User: An arginine on one strand of my target, a cupin domain-containing protein from Streptomyces, meets several residues of a nanobody's CDR3 loop. What suits the surface around it?
Target: MRDEPRPDEPWSVLEPWEAVGARLVVDEPAVKCWIEEVLPGESRPPHTHRHPWITVVLSGADGESRTPDGTLIAAGTAVEGTVRFNQPQLPFSHCMTNTSDRLLKLVAIELRTAPAAEEDGR
Starting nanobody: QVQLQESGGGLVQPGGSLRLSCAASGSTFIIVVMGWYRQAPGKQRELVAAITDSGSADYADSVKGRFTISRDNAKNTVYLQMNSLKPEDTAVYYCTASGGGAFIPYWGQGTQVTVSS

Modelled complex:
């Protein structure tokens, strides 16, 4: 990890941070699937989502998301069995922390092949 | 999935005030964090303020002392009181909300705030 952040960005996004989870388990042109395990009190490195993705909660916990500079932007309970489609304004960067005494285990299914997004009505 | 409806944007003179509102609906869980981002033309989107369901708030340095975030938990509604508005506050303001599921905010469609004489 050698690059310095650009002055006009919250922080520099490097290729390792393009990995949205810790362990890649499916790697196809149309889809990547990652498994993420976060122990109690641990945080995952900041990372950037550049594609829509689906989150599946395999083991639930309480947690937080912060901007790379530390501001709290999301918090709540990840409930086992939850399946959520995420398409926030992209790119989206955050650092996730497990704030509970339970293991947080997630699957992130990143959707990489789609026609270029069009304006409204498409 | 959570739906967010912003209101309260508009045109105001420098030094004026506006109050933004955003109601969240469709949630089956407690909305823990609500917030506001803004994006000016040609600029990157920035966090303006965020507030938890317990009332703990955080603000961007550029708005501290001028803006106040608040919420009504019974209505799942967040407010942004914007005082002493400057031309630099001109932007589209986006509401956010988060809770269960995935610690990723849901986003509203945005409301325009224009500060101009």
């Amino acid at each position: 990890m050698r690059d310095e952040p650009r002055p006009d960005e919250p922080w520099s996004v490097l290729e390792p941070w393009e990995a949205v989870g810790a362990r890649l388990v499916v790697d196809e042109p149309a889809v990547k699937c990652w498994i993420e395990e976060v122990l109690p009190g641990e945080s995952r490195p900041p990372h950037t989502h550049r594609h829509p993705w689906i989150t599946v909660v395999l083991s639930g916990a309480d947690g937080e998301s912060r901007t790379p500079d530390g501001t709290l932007i999301a918090a709540g309970t990840a409930v086992e069995g939850t399946v959520r489609f995420n398409q926030p304004q992209l790119p989206f960067s955050h650092c996730m922390t497990n704030t509970s005494d339970r293991l947080l285990k997630l699957v992130a299914i990143e959707l990489r092949t789609a026609p270029a997004a069009e304006e409204d009505g498409r | 999935q959570v739906q967010l409806q912003e209101s309260g944007g508009g045109l105001v003179q420098p030094g004026g005030s506006l109050r933004l509102s955003c109601a969240a609906s469709g949630s089956t869980f407690i909305i823990v964090v609500m917030g506001w981002y803004r994006q000016a033309p040609g600029k990157q989107r920035e966090l303006v303020a965020a507030i938890t369901d317990s009332g703990s708030a955080d603000y961007a340095d550029s708005v501290k002392g001028r803006f106040t975030i608040s919420r009504d938990n019974a209505k799942n509604t967040v407010y942004l009181q914007m005082n002493s508005l400057k031309p630099e506050d001109t932007a589209v303001y986006y509401c956010t909300a988060s809770g269960g599921g995935a610690f990723i905010p849901y986003w509203g469609q945005g409301t325009q705030v224009t500060v101009s004489s």

Expert: That is the target's Arg84, with both chains numbered sequentially rather than by an antibody scheme. The structures and binding effects here are all predicted, not measured. Each trial alters the incumbent, the best nanobody so far, which stays unless it is beaten.

User: What does D58R+I104R do? Asp58 in CDR2 grazes target Thr71, while Ile104 in CDR3 contacts target Trp53, Arg84 and Phe92.

Expert: Computed binding goes down sharply, and no reliable pose emerges. Both new positive charges would sit near target arginines, so repulsion is plausible, but neither replacement is isolated.

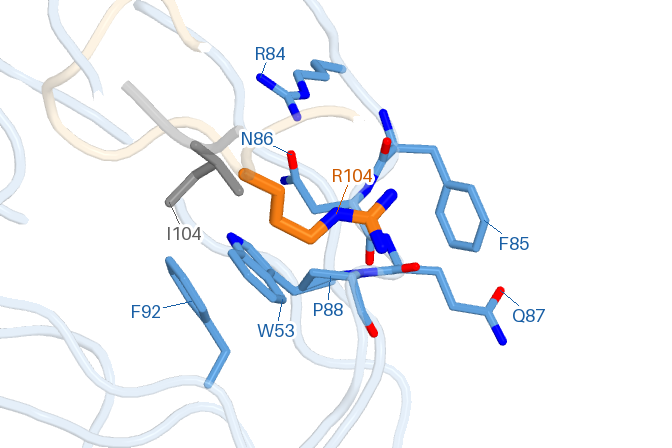
I104R overlaid on the earlier pose near target Trp53, Arg84 and Phe92, with the old side chain gray, the new one orange and target residues blue. In every panel, a dashed line is a polar contact in that particular model; the text follows the consensus of the predictions, so the two can differ.

User: And D58E, at that same light contact with target Thr71?

Expert: Predicted binding is improved, making this the incumbent. Glu58 forms a salt bridge with target Arg66 and a hydrogen bond to the Leu72 backbone, while binder Leu47 gains contact with target Thr67. The extra methylene probably brings the carboxylate within reach of its partners.

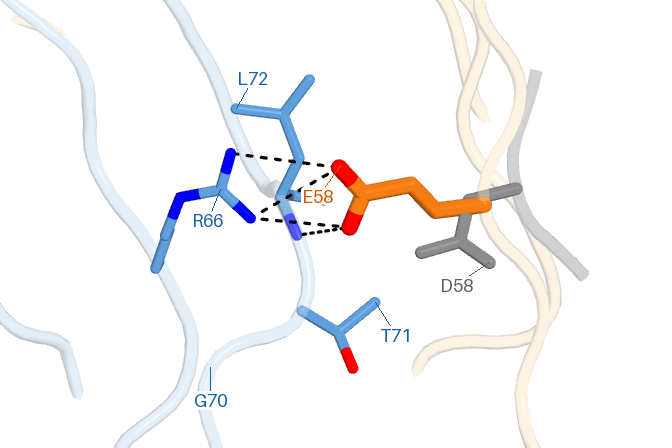
D58E with target Arg66, Thr71 and Leu72.

User: Ala50 in CDR2 only brushes target Leu72. What about A50Y?

Expert: It is predicted to be harmful. Tyr50 rests against Leu72 and some contacts appear elsewhere, but Glu58 loses both polar interactions. The ring may crowd out a more valuable neighbour.

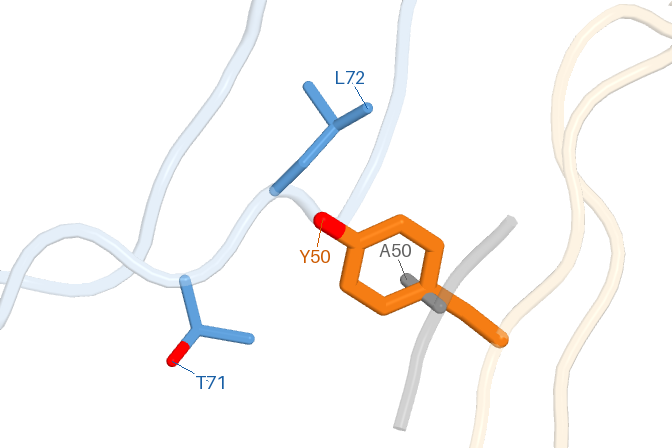
A50Y with target Thr71 and Leu72.

User: How does E58L fare, replacing the partner of target Arg66 and Leu72?

Expert: Predicted binding is greatly reduced, with no dependable placement of the nanobody. Leucine offers neither a charge nor a side-chain hydrogen bond, which likely explains the loss.

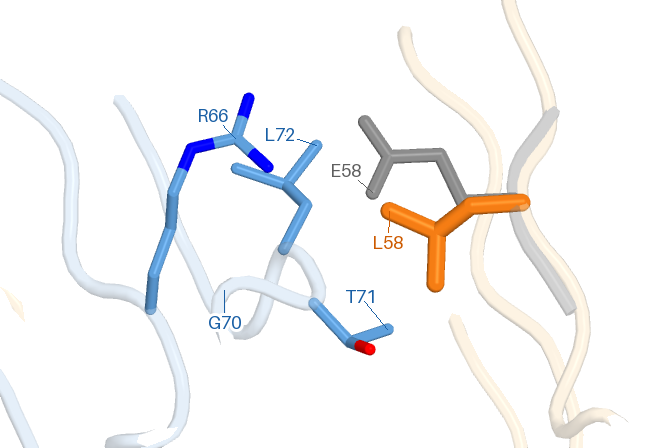
E58L overlaid on the earlier pose near target Arg66 and Leu72.

User: Consider A102N+F103A in CDR3. Ala102 touches target Thr55, and Phe103 lies among target Asp62 to Glu64, Gly76 to Ala78, and Met96.

Expert: Computed binding goes far down, leaving the pose uncertain. Removing the ring probably empties a broad pocket, though the asparagine could contribute.

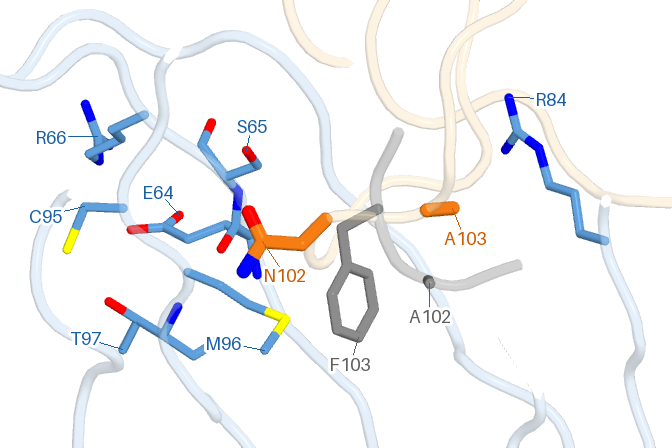
A102N+F103A overlaid on the earlier pose near target Ser65, Arg84 and Met96.

User: What about A102P+I104M? Ala102 meets target Thr55, and Ile104 meets target Trp53, Arg84 and Phe92.

Expert: The pair is predicted to be helpful and joins Glu58 in the incumbent. Pro102 contacts target Thr55, Val57 and Arg84. Met104 keeps Trp53, Phe92 and the backbone hydrogen bond to Arg84, and reaches Pro88. Framework residues Gln39 and Arg45 gain hydrogen bonds to target Gln89. Proline may brace the loop while flexible methionine fits the nonpolar patch, but their shares cannot be separated.

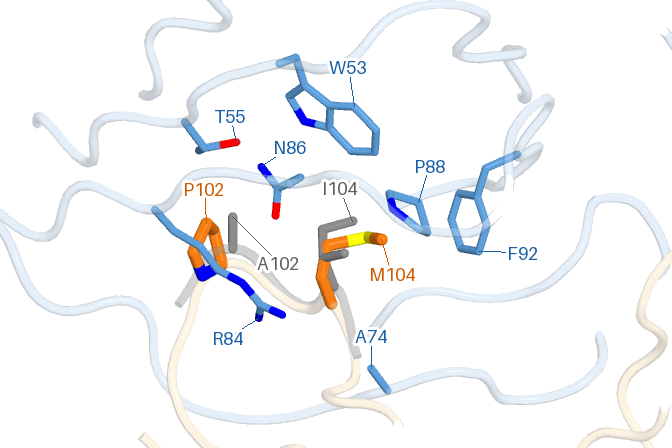
A102P+I104M with target Trp53, Thr55, Arg84, Pro88 and Phe92.

User: Pro102 sits against target Thr55, Val57 and Arg84. What does P102L do?

Expert: Predicted binding is reduced. Leu102 keeps Thr55 and Arg84 and adds a backbone hydrogen bond to target Thr77, but Val57 drops away and binder Met104 leaves target Pro88. Without proline's ring, the loop may settle differently.

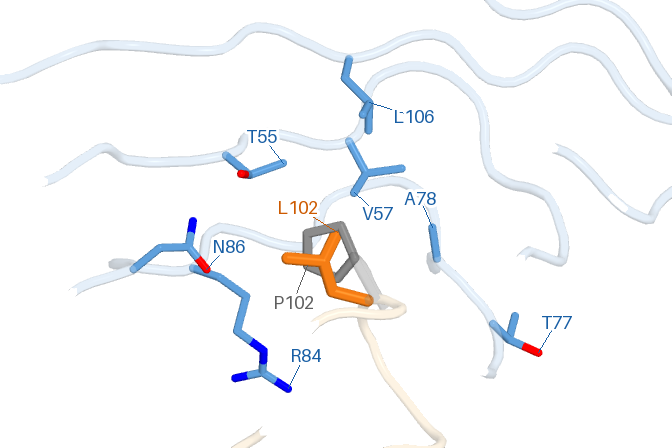
P102L with target Thr55, Val57, Thr77 and Arg84.

User: And P102Q, from those same proline contacts?

Expert: Computed binding goes down. Gln102 touches target Thr55, Val57 and Ala78 and hydrogen bonds to Thr82 and the Thr77 backbone, yet Met104 again loses target Pro88. Loop shape seems to matter more here than added hydrogen bonds.

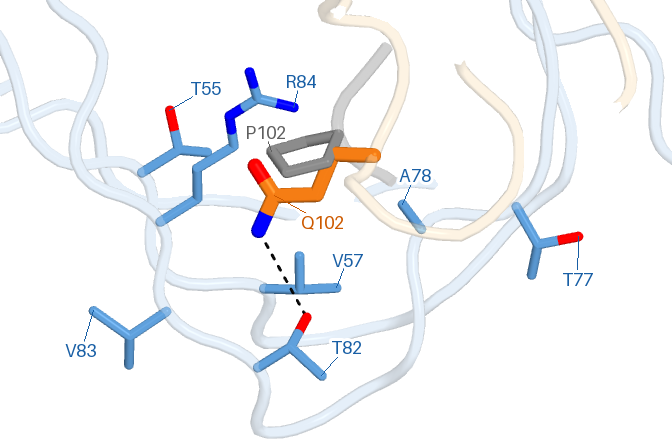
P102Q with target Thr55, Val57, Thr77 and Thr82.

User: What of F103S+P105E? Phe103 occupies its pocket by target Met96 and Leu104. Pro105 touches target Ile73, and its backbone bonds to Arg84.

Expert: This is predicted to be very harmful, and no convincing complex forms. Losing the aromatic ring, the proline's rigidity, or both could be responsible.

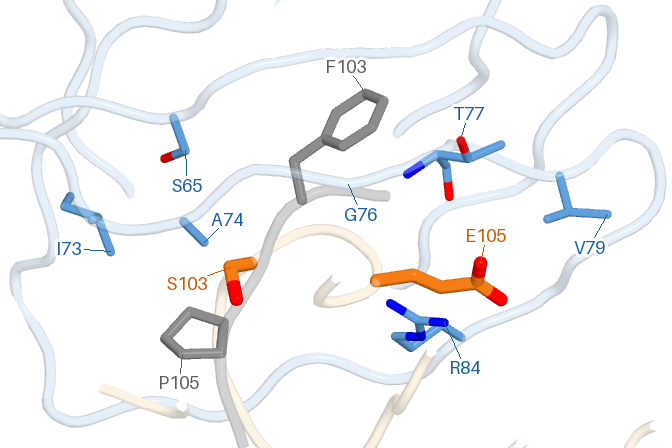
F103S+P105E with target Ile73, Gly76, Thr77 and Arg84.

User: How about S98H+G101N in CDR3? Ser98 touches target Ala74 and hydrogen bonds to the Ala75 backbone, while Gly101 pairs backbone to backbone with target Thr77.

Expert: Predicted binding is heavily reduced, without a trustworthy pose. Both original residues lie close against a target strand, where larger side chains may not fit.

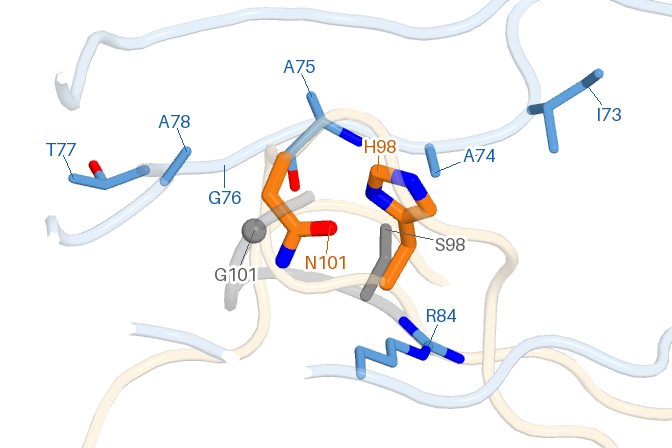
S98H+G101N overlaid on the earlier pose near target Ala74, Ala75 and Thr77.

User: What happens with E58F, where the glutamate engages target Arg66 and the Leu72 backbone?

Expert: Computed binding goes down steeply. Phe58 leans on Leu72 but makes neither polar interaction, and binder Ala50 loses its contact with that leucine. Nonpolar contact appears a poor substitute for the salt bridge.

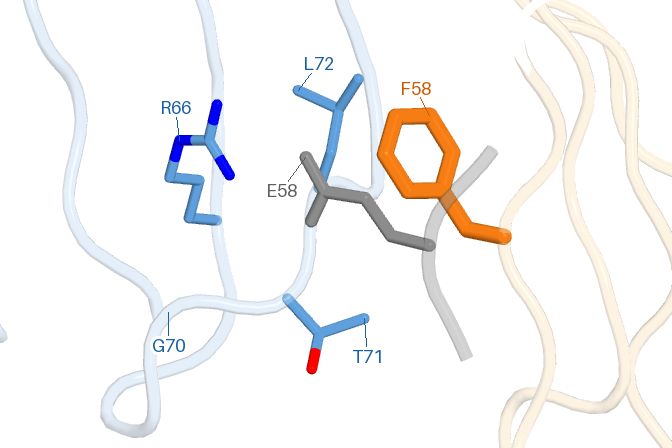
E58F with target Arg66, Thr71 and Leu72.

User: And G101A, at the backbone pairing with target Thr77?

Expert: Predicted binding is greatly reduced. Ala101 touches target Ala78, but the Thr77 bond disappears and binder Phe103 loses target Leu104. The close approach may require glycine's small size or its unusual backbone angles.

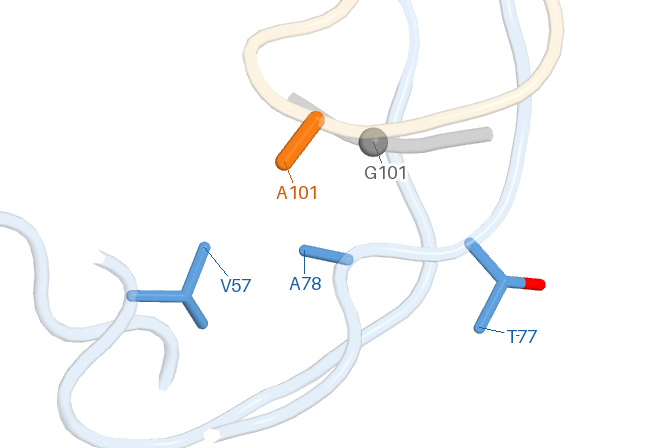
G101A with target Val57, Thr77 and Ala78.

User: What about G101M+F103W? Gly101 bonds to target Thr77, and Phe103 spans the pocket from target Asp62 to Met96.

Expert: Together they are predicted to be strongly harmful. Met101 trades the Thr77 bond for target Thr55 and Arg84, which binder Pro102 loses. Trp103 shifts toward target Thr55, His94 and Leu106. The loop appears rearranged, and since losing Gly101 is costly alone, tryptophan's own effect is unclear.

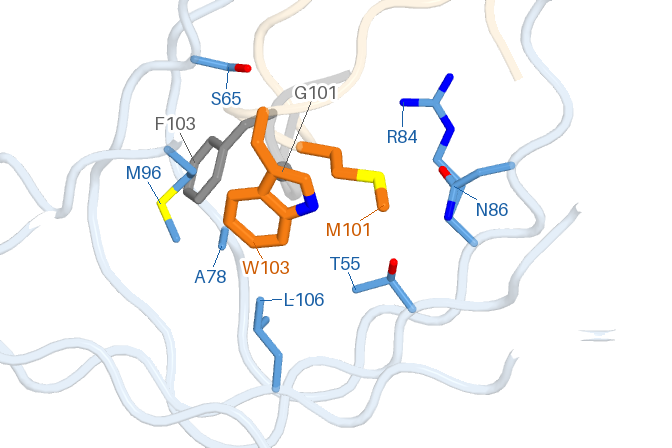
G101M+F103W with target Thr55, Arg84, Met96 and Leu106.

User: How does V33Y+F103L fare? Val33 in CDR1 contacts target Leu72, Ala74 and Ala75, and Phe103 fills the pocket by target Met96.

Expert: Computed binding goes far down, and the nanobody has no well-defined position. Tyrosine may be too bulky against the strand, or leucine may underfill the pocket.

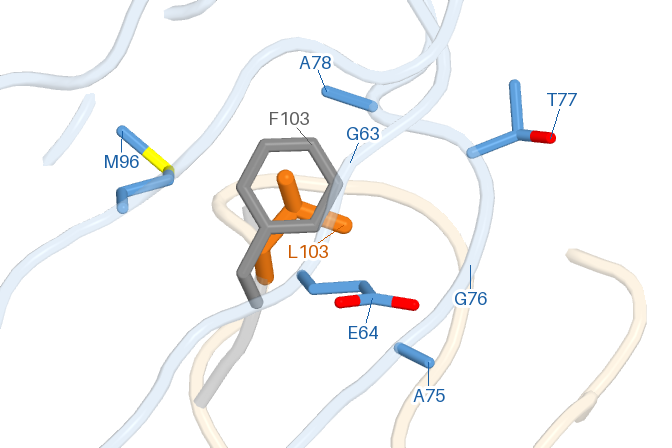
F103L with target Gly63, Gly76, Ala78 and Met96.

User: And S98H+P102V? Ser98 meets target Ala74 and Ala75, and Pro102 meets target Thr55, Val57 and Arg84.

Expert: Predicted binding is severely reduced, with no credible pose. Histidine at 98 features in both this and an earlier large loss, which suggests crowding, but it is never tested alone.

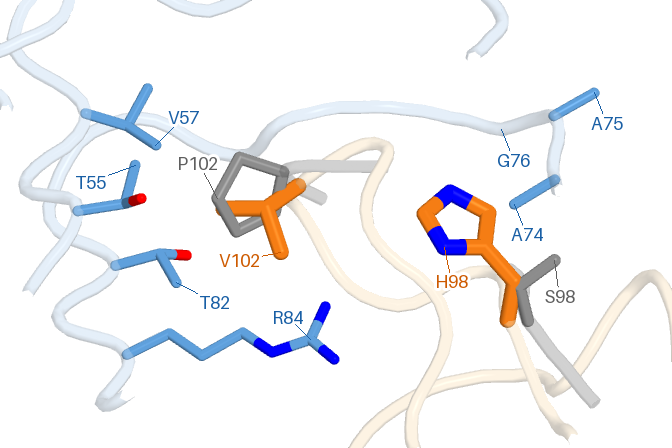
S98H+P102V with target Thr55, Val57, Ala74 and Ala75.

User: What does E58D do to the link with target Arg66 and Leu72?

Expert: Computed binding goes down by a wide margin. Asp58 rests against target Thr71 and makes neither polar interaction. The charge is the same, so reach is the likely difference.

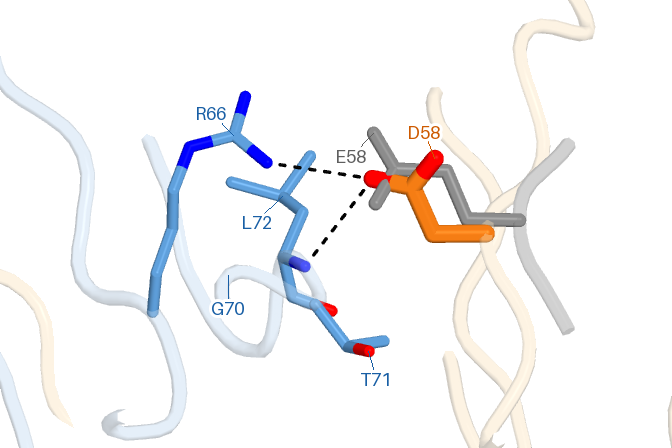
E58D with target Arg66, Thr71 and Leu72.

User: What about F103Y, in the pocket lined by target Gly63, Gly76, Met96 and Leu104?

Expert: Predicted binding is essentially unchanged, so the incumbent keeps phenylalanine. Tyr103 retains most pocket contacts and hydrogen bonds to the backbone of target Ala61. That bond may merely repay the cost of taking a hydroxyl out of water.

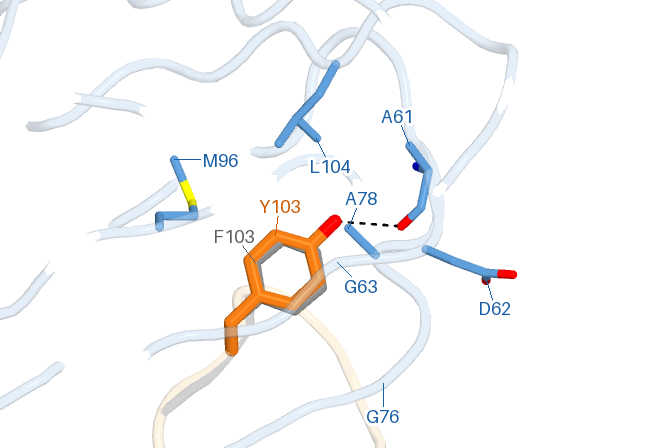
F103Y with target Ala61, Gly63, Gly76, Met96 and Leu104.

User: Consider E58D+Y106F. Glu58 engages target Arg66 and Leu72, while Tyr106 in CDR3 lies against target Arg84.

Expert: The combination is predicted to be very harmful. Asp58 has no consistent target contact, whereas Phe106 stays against Arg84. E58D alone causes a large loss, so this says little about Y106F.

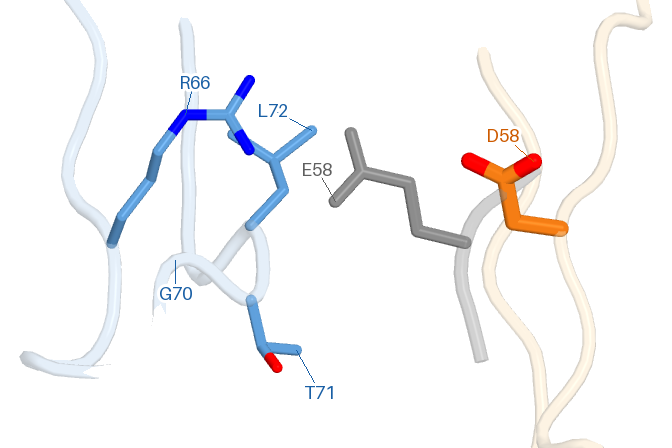
E58D with target Arg66, Gly70, Thr71 and Leu72.

User: Gly99 in CDR3 makes backbone hydrogen bonds with target Ala75 and Thr77. What does G99F do?

Expert: Predicted binding is sharply reduced. Phe99 only skims Ala75, and the backbone bonds are gone. The bulky side chain probably keeps the loop from lying along the strand.

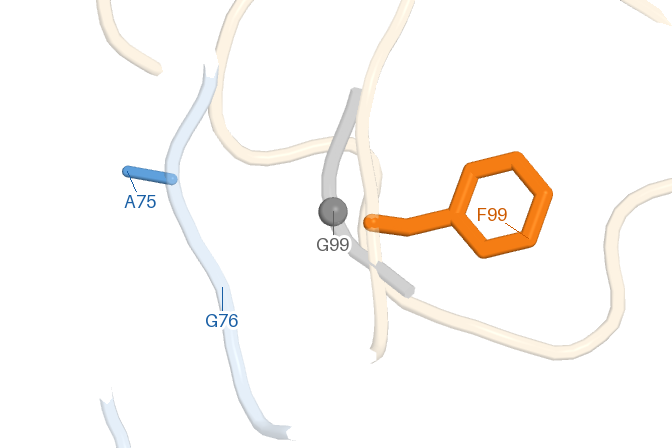
G99F with target Ala75 and Gly76.

User: Which design comes out best overall?

Expert: The one carrying D58E+A102P+I104M. Its predicted binding is greatly improved over the start, with moderate confidence in the modelled interface.
Final nanobody: QVQLQESGGGLVQPGGSLRLSCAASGSTFIIVVMGWYRQAPGKQRELVAAITDSGSAEYADSVKGRFTISRDNAKNTVYLQMNSLKPEDTAVYYCTASGGGPFMPYWGQGTQVTVSS

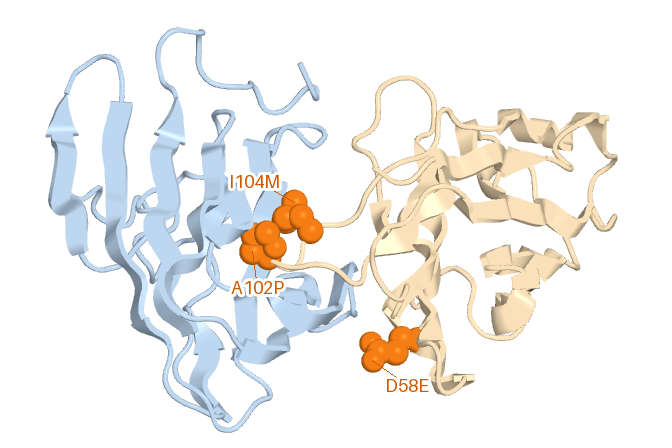
The whole final complex, with the target pale blue, the nanobody pale orange and side chains that differ from the start as orange spheres.

User: What does this target want from a binder?

Expert: The predictions favor a CDR3 that hugs the target's Ala75 to Thr77 backbone, with glycine at binder positions 99 and 101. They favor phenylalanine or tyrosine at 103 in the pocket by target Met96, although other residues there are tested only in pairs. Proline at 102 beats leucine and glutamine beside target Thr55 and Val57. It is favored together with methionine at 104, against target Trp53, Pro88 and Phe92, while the binder backbone at 104 and 105 holds target Arg84. In CDR2, position 58 calls for glutamate, which has both the charge and the length for target Arg66.

The predictions argue against shortening that acid or making it nonpolar, replacing either glycine, and adding bulk at 50. Larger residues at 33 and 98, glutamate at 105 and arginine at 58 or 104 also look unfavorable, though that evidence comes only from combined replacements.